# Shaping a minibinder for a CoA-binding domain protein

The target was a CoA-binding domain protein from Anaeramoeba flamelloides, possibly one domain of a longer chain. Its site combined helices and loops, with hydrophobic patches among charged side chains.

Target sequence: MMNIINKKFTYAVIGASNNIKKYGYKIVKDLVQSGFNVVPINPHEQQVQNLQAYQTIKQINKKIDVVVFVVPPKVTTKILPQLKEQNITKAWMQPGSESEEAIKYCEENEIKCMHDACIMIERLK

The starting binder had 64 residues, forming two helices and a tail: MISKETLEEAIELYKKHSKRLKEYEEEYKQSKSEKEKEKNLRILLYAIPVYADHIINVLNGNYY

Modelled complex:
Amino acid sequence: MMNIINKKFTYAVIGASNNIKKYGYKIVKDLVQSGFNVVPINPHEQQVQNLQAYQTIKQINKKIDVVVFVVPPKVTTKILPQLKEQNITKAWMQPGSESEEAIKYCEENEIKCMHDACIMIERLK
Amino acid sequence: MISKETLEEAIELYKKHSKRLKEYEEEYKQSKSEKEKEKNLRILLYAIPVYADHIINVLNGNYY
Repeated sequence: MMNIINKKFTYAVIGASNNIKKYGYKIVKDLVQSGFNVVPINPHEQQVQNLQAYQTIKQINKKIDVVVFVVPPKVTTKILPQLKEQNITKAWMQPGSESEEAIKYCEENEIKCMHDACIMIERLK
Repeated sequence: MISKETLEEAIELYKKHSKRLKEYEEEYKQSKSEKEKEKNLRILLYAIPVYADHIINVLNGNYY
């Protein structure tokens, strides 16, 4: 846990949203307001909550330390290989974004994976 | 109308939340100082509405 939560890390949020009802909105807002470095990933938006958004993690021109998933499990599994390609070794799967397949992928590819815990709560520890 | 699949998803997430809330409660009970106790209580009390909101968003189709 401590190896994934660090204010010096940059967090790419898969499922980031401008829709205030969606959890991806709440995650980005919470992390930004708490002083974390956040890069939103959204395939359809140029900006999310006044931050430059990117369509994929491959398009980001700076080091990403952690990828946070707030998407359906099949989307998590589809995106995880991009972490390996980008040499990203830390993933946070919000409750409901994980699957046995996704967790196994992380284990087999040396990606430290947090799952079944909400980053908005765990960062308070 | 909420589909059977959505209800089952919400129940599974509720089970995960209940397990995690129990862990936060145990951390509070096992606190060794007043400072640690206050912090762990605040985490527990914060987690309750966050997880409730999570379930509401699943039921409303807004979680993802």

All structures and binding effects here were computed, so they are presumably reasonable guesses rather than measurements. Each round altered the best design so far. Swapped residues belong to the binder, and their contact partners to the target.

## The helices and the aromatic tail

Round 1 tried p.Lys16Gln + p.Tyr24Val + p.Ile43Leu. Lys16 had formed salt bridges with target Glu98 and Asp116, Tyr24 had touched Ile121, Glu122 and Lys125, and Ile43 had met Leu124 and Lys125. The swaps were predicted to impair binding greatly. Gln16 and Val24 kept no lasting contacts, and the binder shifted, bringing Leu43 against Asp116. Helix 1 had probably lost its anchors.

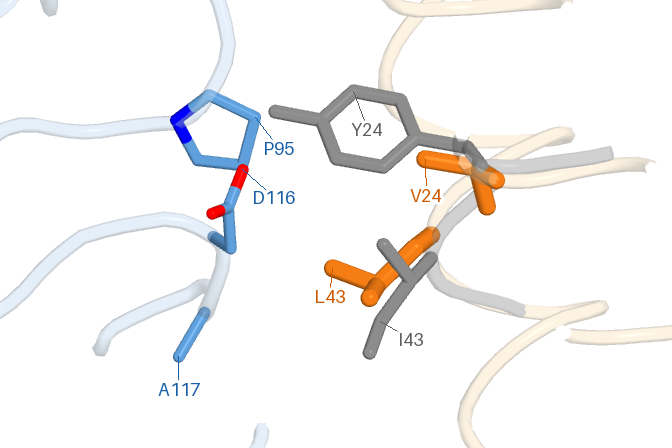
Swaps p.Ile43Leu + p.Tyr24Val near target Pro95, Asp116 and Ala117, with the old binder overlaid on the new pose (old side chains gray, new orange, target blue). In every panel, a dashed line is a polar contact in that particular model; the discussion ignores those that don't recur across predictions.

Round 2 made p.Asp53Leu + p.Tyr64Phe. Asp53 had paired with target Lys26, while Tyr64 lay against Val70, Val71 and Pro72 and hydrogen-bonded to Gly96. Predicted binding fell sharply. Phe64 kept the packing without that bond, and Leu53 touched Lys26 without balancing its charge, a plausible cost.

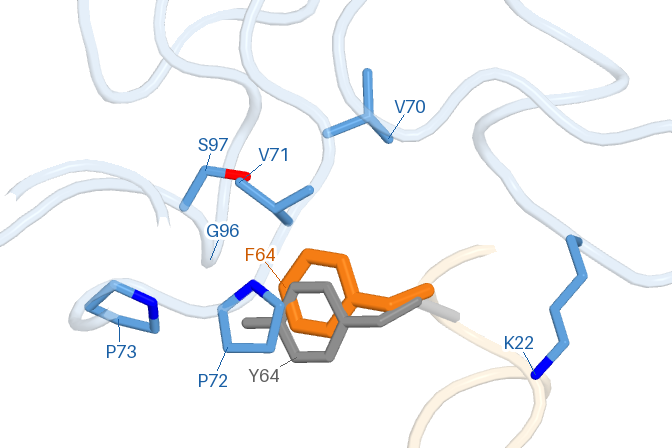
Swap p.Tyr64Phe beside target Val70, Pro72 and Gly96.

Round 3 combined p.Glu9Phe + p.Tyr51Leu + p.Tyr64Phe. Glu9 had lacked a stable partner, Tyr51 had touched target Ile121, and Tyr64 had covered the Val70–Pro72 patch. This set was predicted to improve binding greatly and was carried forward. Phe9 reached Gly96, while Leu51 and Phe64 retained the earlier packing. The added nonpolar contact may have helped, although no swap was isolated.

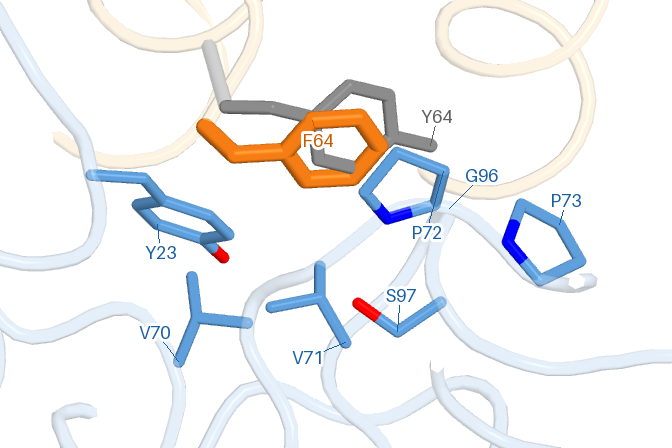
Swap p.Tyr64Phe near target Val71, Pro72 and Gly96.

Round 4 introduced p.Arg20Leu + p.Asp53Ser + p.Phe64Leu. Arg20 had hydrogen-bonded to the backbone of target Asp116, Asp53 had paired with Lys26, and Phe64 had covered the patch and Gly96. Modelled binding was much poorer. Leu20 offered only packing, Ser53 scarcely reached Lys26, and Leu64 lost Pro72 and Gly96, so polar and nonpolar losses probably added up.

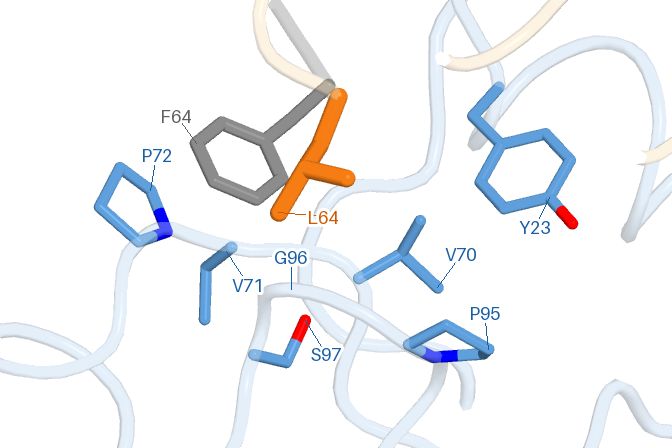
Swap p.Phe64Leu beside target Val70, Val71 and Ser97.

## The acidic loops and the target's C-terminus

In round 5, p.Lys16Asn + p.Asn62Gln replaced the lysine bridging target Glu98 and Asp116 and the asparagine touching Lys21. Predicted binding was essentially unchanged, and neither swap was kept. Asn16 hydrogen-bonded to the Asp116 backbone and Gln62 to target Asn19, perhaps offsetting the lost salt bridges.

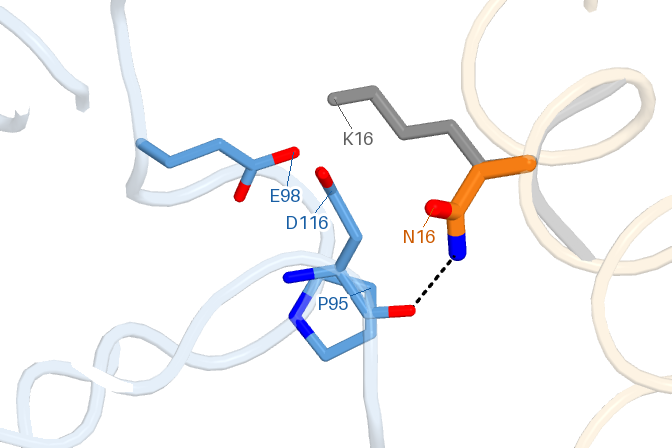
Swap p.Lys16Asn near target Pro95, Glu98 and Asp116.

Round 6 tested p.Tyr24Val + p.Ile43Val. Both old residues had leaned on the target's C-terminal stretch, where Tyr24 hydrogen-bonded to Glu122. The pair was predicted to impair binding. Val43 kept Leu124 and Lys125, but Val24 only grazed Lys125, suggesting that valine was too short there.

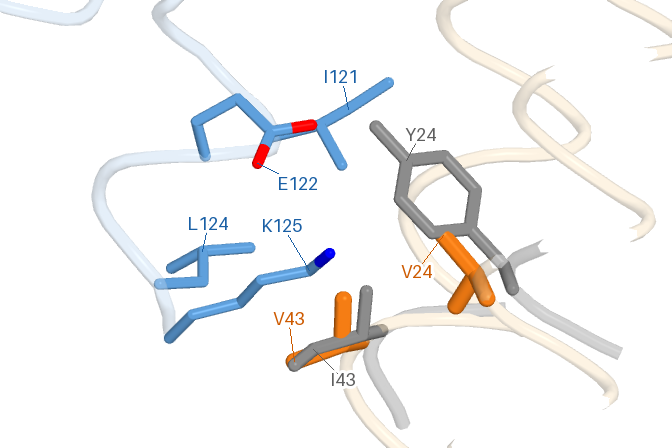
Swaps p.Ile43Val + p.Tyr24Val beside target Ile121, Glu122, Leu124 and Lys125.

Round 7 applied p.Glu27Tyr + p.Phe64Val. Glu27 had formed a salt bridge with target Lys125, and Phe64 had spanned the patch. Binding was expected to weaken. Tyr27 merely rested against Lys125, and Val64 lost Val70 and Gly96. Either the missing charge or the smaller surface could explain the result.

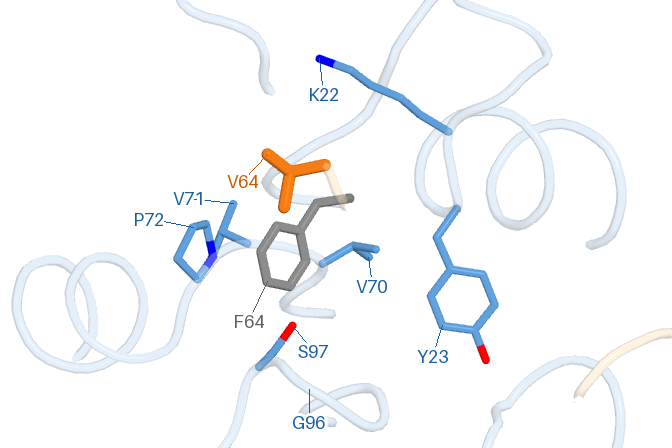
Swap p.Phe64Val near target Lys22, Val71 and Pro72.

## Helix 2 and the lysine-rich edge

Round 8 brought p.His17Tyr + p.Val50Tyr + p.Asn57Glu. The old residues had touched target Pro95, Ile121 and Lys21, respectively. A large impairment of binding was predicted. Tyr17 added Cys118 and Tyr50 added Met120, but Glu57 made only glancing contacts, and binder Tyr46 and Leu51 lost Ile121. The bulkier rings may have crowded out their neighbours.

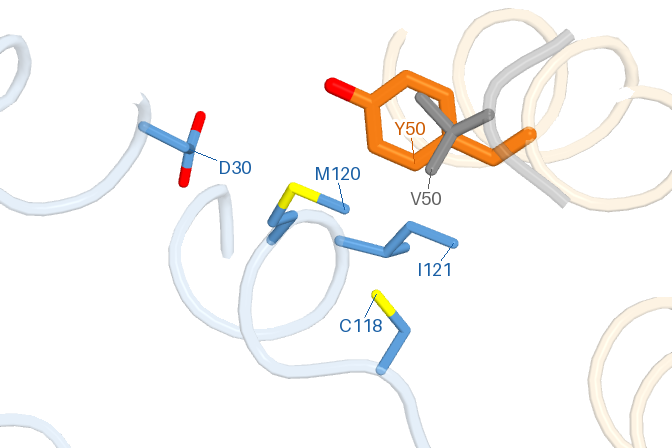
Swap p.Val50Tyr beside target Cys118, Met120 and Ile121.

Round 9 paired p.Asn57Ala + p.Phe64Tyr. Asn57 had hydrogen-bonded to the backbone of target Lys21, and Phe64 had lain on the patch. Computed binding stayed about level, and the swaps were set aside. Ala57 met Tyr23 and Tyr64 bonded to the Gly96 backbone, so gains and losses possibly cancelled.

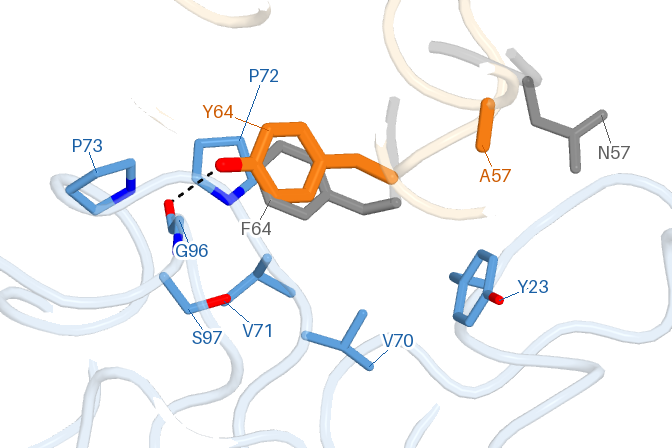
Swaps p.Phe64Tyr + p.Asn57Ala near target Tyr23, Pro72 and Gly96.

Round 10 made p.Lys16Arg + p.Asn57Glu, where Lys16 had bridged target Glu98 and Asp116 and Asn57 had held Lys21. These swaps were predicted to improve binding and entered the best design so far. Arg16 kept the Glu98 salt bridge and lay against Asp116. Glu57 paired with Lys26 and touched Tyr23, to which binder Asp53 now hydrogen-bonded. A second acid plausibly suited this positive edge, provided it could settle there, as it had not in round 8.

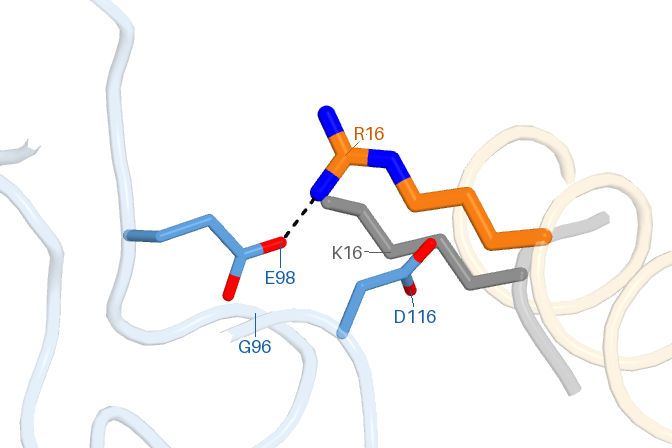
Swap p.Lys16Arg beside target Gly96, Glu98 and Asp116.

## Helix 1 and the Val70–Pro72 patch

Round 11 tried p.Tyr24Trp + p.Glu57Asp + p.Gly61Val. Tyr24 had bonded to target Glu122, Glu57 had paired with Lys26, and Gly61 had brushed Lys22. Predicted binding dropped steeply. The binder could not be placed reliably, so contacts offered no explanation.

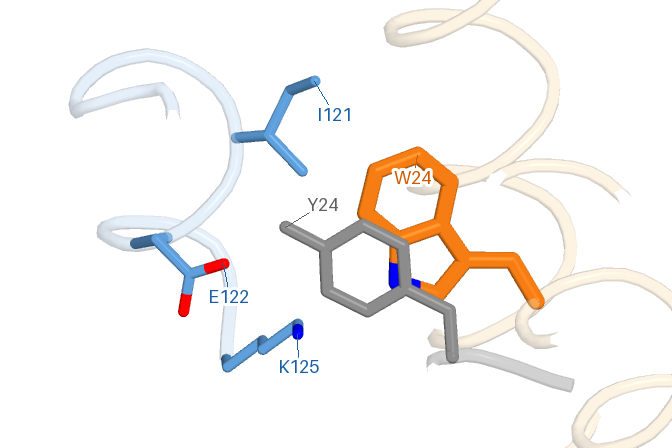
Swap p.Tyr24Trp with target Ile121, Glu122 and Lys125.

Round 12 restored two starting residues through p.Phe9Glu + p.Phe64Tyr. Both phenylalanines had touched target Gly96. The reversal was predicted to impair binding severely. Glu9 moved to target Lys74, and Tyr64 to target Gly15, Pro43 and Val71. Since Tyr64 had been tolerated in round 9, losing Phe9 seemed the likelier cause.

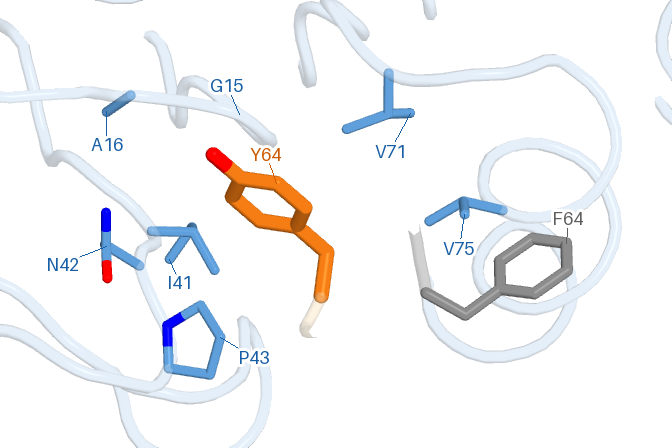
Swap p.Phe64Tyr near target Gly15, Pro43 and Val71, with the old binder overlaid on the new pose.

In round 13, p.Arg20Val + p.Tyr24Val replaced the hydrogen-bond partners of target Asp116 and Glu122. Modelled binding suffered greatly. Both valines only skimmed the target, suggesting that these positions needed reach and a polar tip.

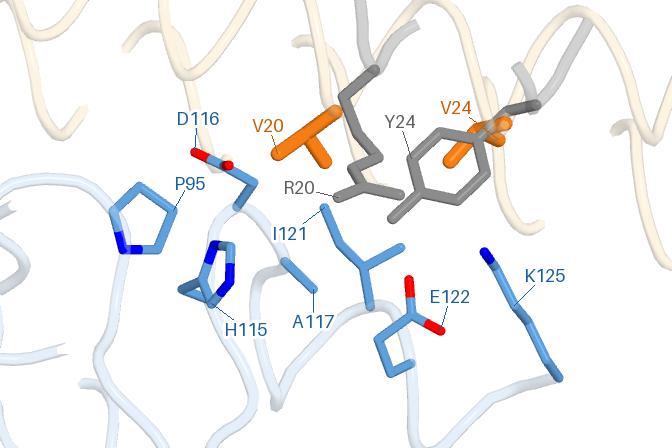
Swaps p.Tyr24Val + p.Arg20Val beside target Asp116, Ile121 and Glu122.

Round 14 combined p.Arg20Phe + p.Asp53Val + p.Phe64Val. Arg20 had held target Asp116, Asp53 had engaged Tyr23 and Lys26, and Phe64 had covered the patch. The prediction was for far weaker binding. No trustworthy arrangement emerged, leaving the structural cause uncertain.

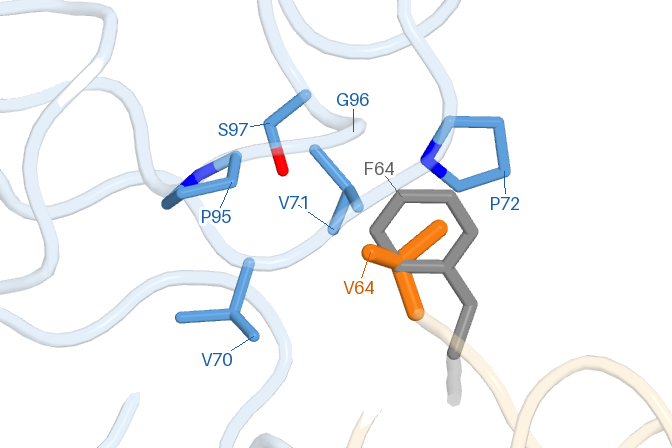
Swap p.Phe64Val with target Val70, Val71 and Pro72.

Round 15 tested p.Arg16Lys + p.Phe64Tyr. Arg16 had contacted target Glu98 and Asp116, and Phe64 the patch and, through its backbone, Lys22. Together they were predicted to impair binding. Lys16 bridged both acids and Tyr64 bonded to Gly96, but the Lys22 bond vanished and binder Asp53 lost Tyr23. Those losses may have outweighed the new bonds.

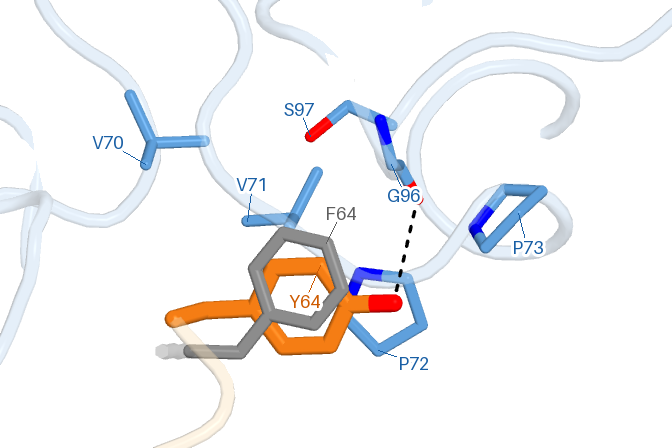
Swap p.Phe64Tyr beside target Val70, Pro72 and Gly96.

Round 16 introduced p.His17Phe + p.Glu27Leu + p.Phe64Asp, at positions that had touched target Pro95, Lys125 and the patch. Computed binding declined sharply. Phe17 kept Pro95, Leu27 lost the salt bridge, and Asp64 left the patch to pair with Lys22. A carboxylate probably suited that nonpolar surface poorly.

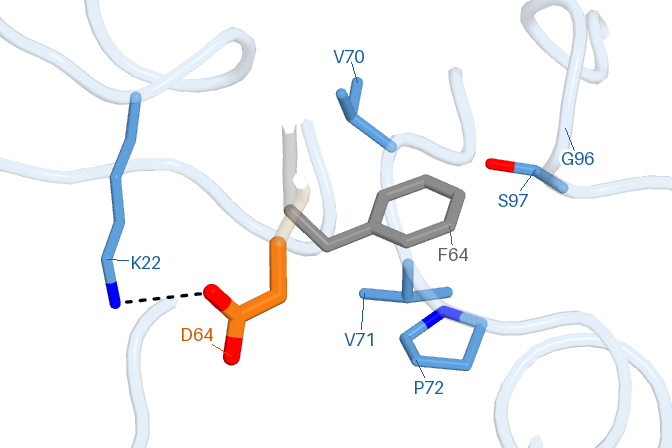
Swap p.Phe64Asp near target Lys22, Val70 and Pro72.

Round 17 applied p.Tyr24Trp + p.Phe64Tyr. Tyr24 had bonded to target Glu122, and Phe64 had occupied the patch. The swaps were expected to impair binding greatly. Tyr64 preserved the tail's contacts, whereas Trp24 lost Glu122, and binder Arg20 traded its Asp116 bond for Glu122, close to the like charge of Lys125. This pointed tentatively to tryptophan as the problem.

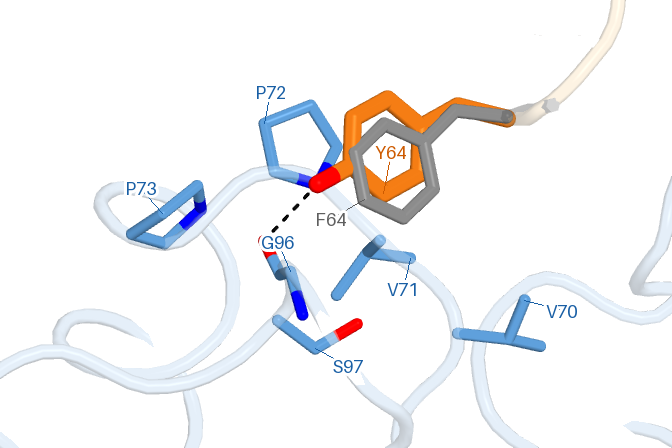
Swap p.Phe64Tyr near target Val71, Pro72 and Gly96.

## The centre of the site

Round 18 made p.Val50Asn + p.Phe64Met. Val50 had rested on target Ile121, and Phe64 on the patch. Much weaker binding was predicted. Asn50 touched Met120 instead, and Met64 kept only Val70 and Val71. An amide among nonpolar groups and the loss of a flat ring were both plausible penalties.

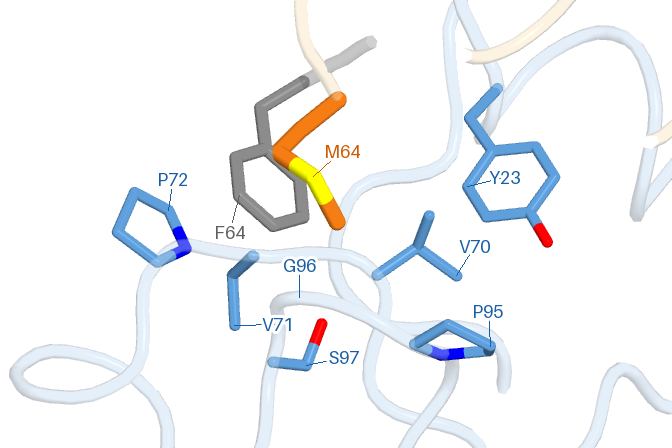
Swap p.Phe64Met beside target Val70, Val71 and Pro72.

Round 19 tried p.His54Arg + p.Asn62Gly. His54 had nestled among target Tyr23, Pro95 and Cys118, and Asn62 had touched Lys21. The pair was predicted to impair binding strongly. Arg54 kept Tyr23 and bonded to the Pro95 backbone but lost Cys118, while Gly62 only brushed Lys22. A poorer central fit or a floppier tail may have been responsible.

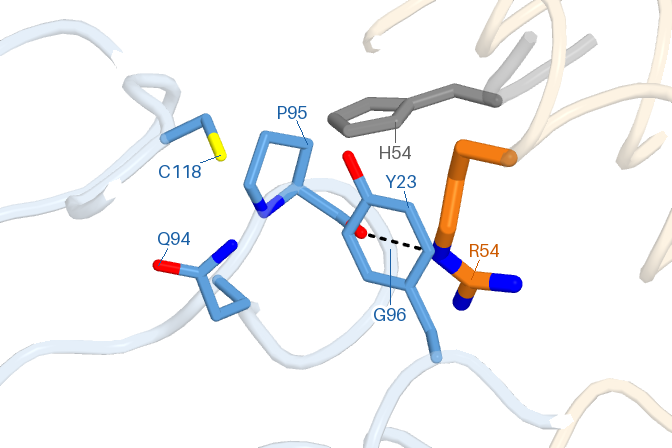
Swap p.His54Arg near target Tyr23, Pro95 and Cys118.

## The whole interface

The overall best design came from round 10 and carried p.Glu9Phe + p.Lys16Arg + p.Tyr51Leu + p.Asn57Glu + p.Tyr64Phe. It was predicted to bind far better than the start, with a confidently modelled interface.

Final sequence: MISKETLEFAIELYKRHSKRLKEYEEEYKQSKSEKEKEKNLRILLYAIPVLADHIIEVLNGNYF

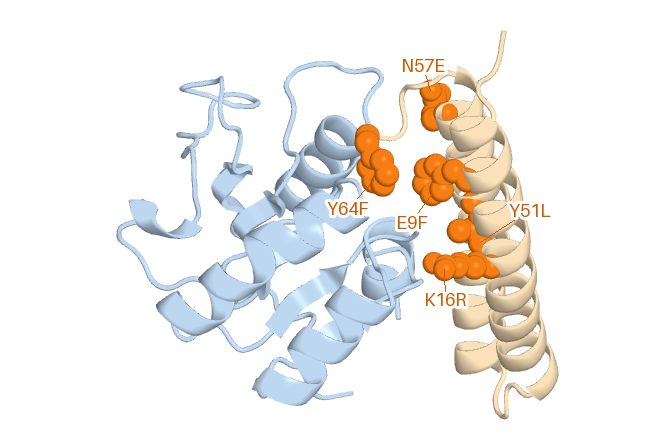
The final complex, with the target pale blue, the binder pale orange and the changed side chains as orange spheres.

Because swaps always came in groups, preferences at single positions remained inferences. The predictions favored rings at binder positions 9 and 64, particularly phenylalanine, against target Gly96 and the Val70–Pro72 patch. They also favored modest nonpolar residues at 50 and 51 against target Ile121, with binder His54 in the centre.

Around this core, they favored complementary polar groups: binder Asp53 and Glu57 facing target Tyr23 and Lys26, Glu27 facing Lys125, and Arg16 facing Glu98. Binder Arg20 and Tyr24 supplied long-reaching hydrogen bonds to Asp116 and Glu122. The designs to avoid were those that shortened 20 or 24, put tryptophan at 24, removed the acid at 27 or 53, made 50 bulky or polar, or gave up the ring at 64.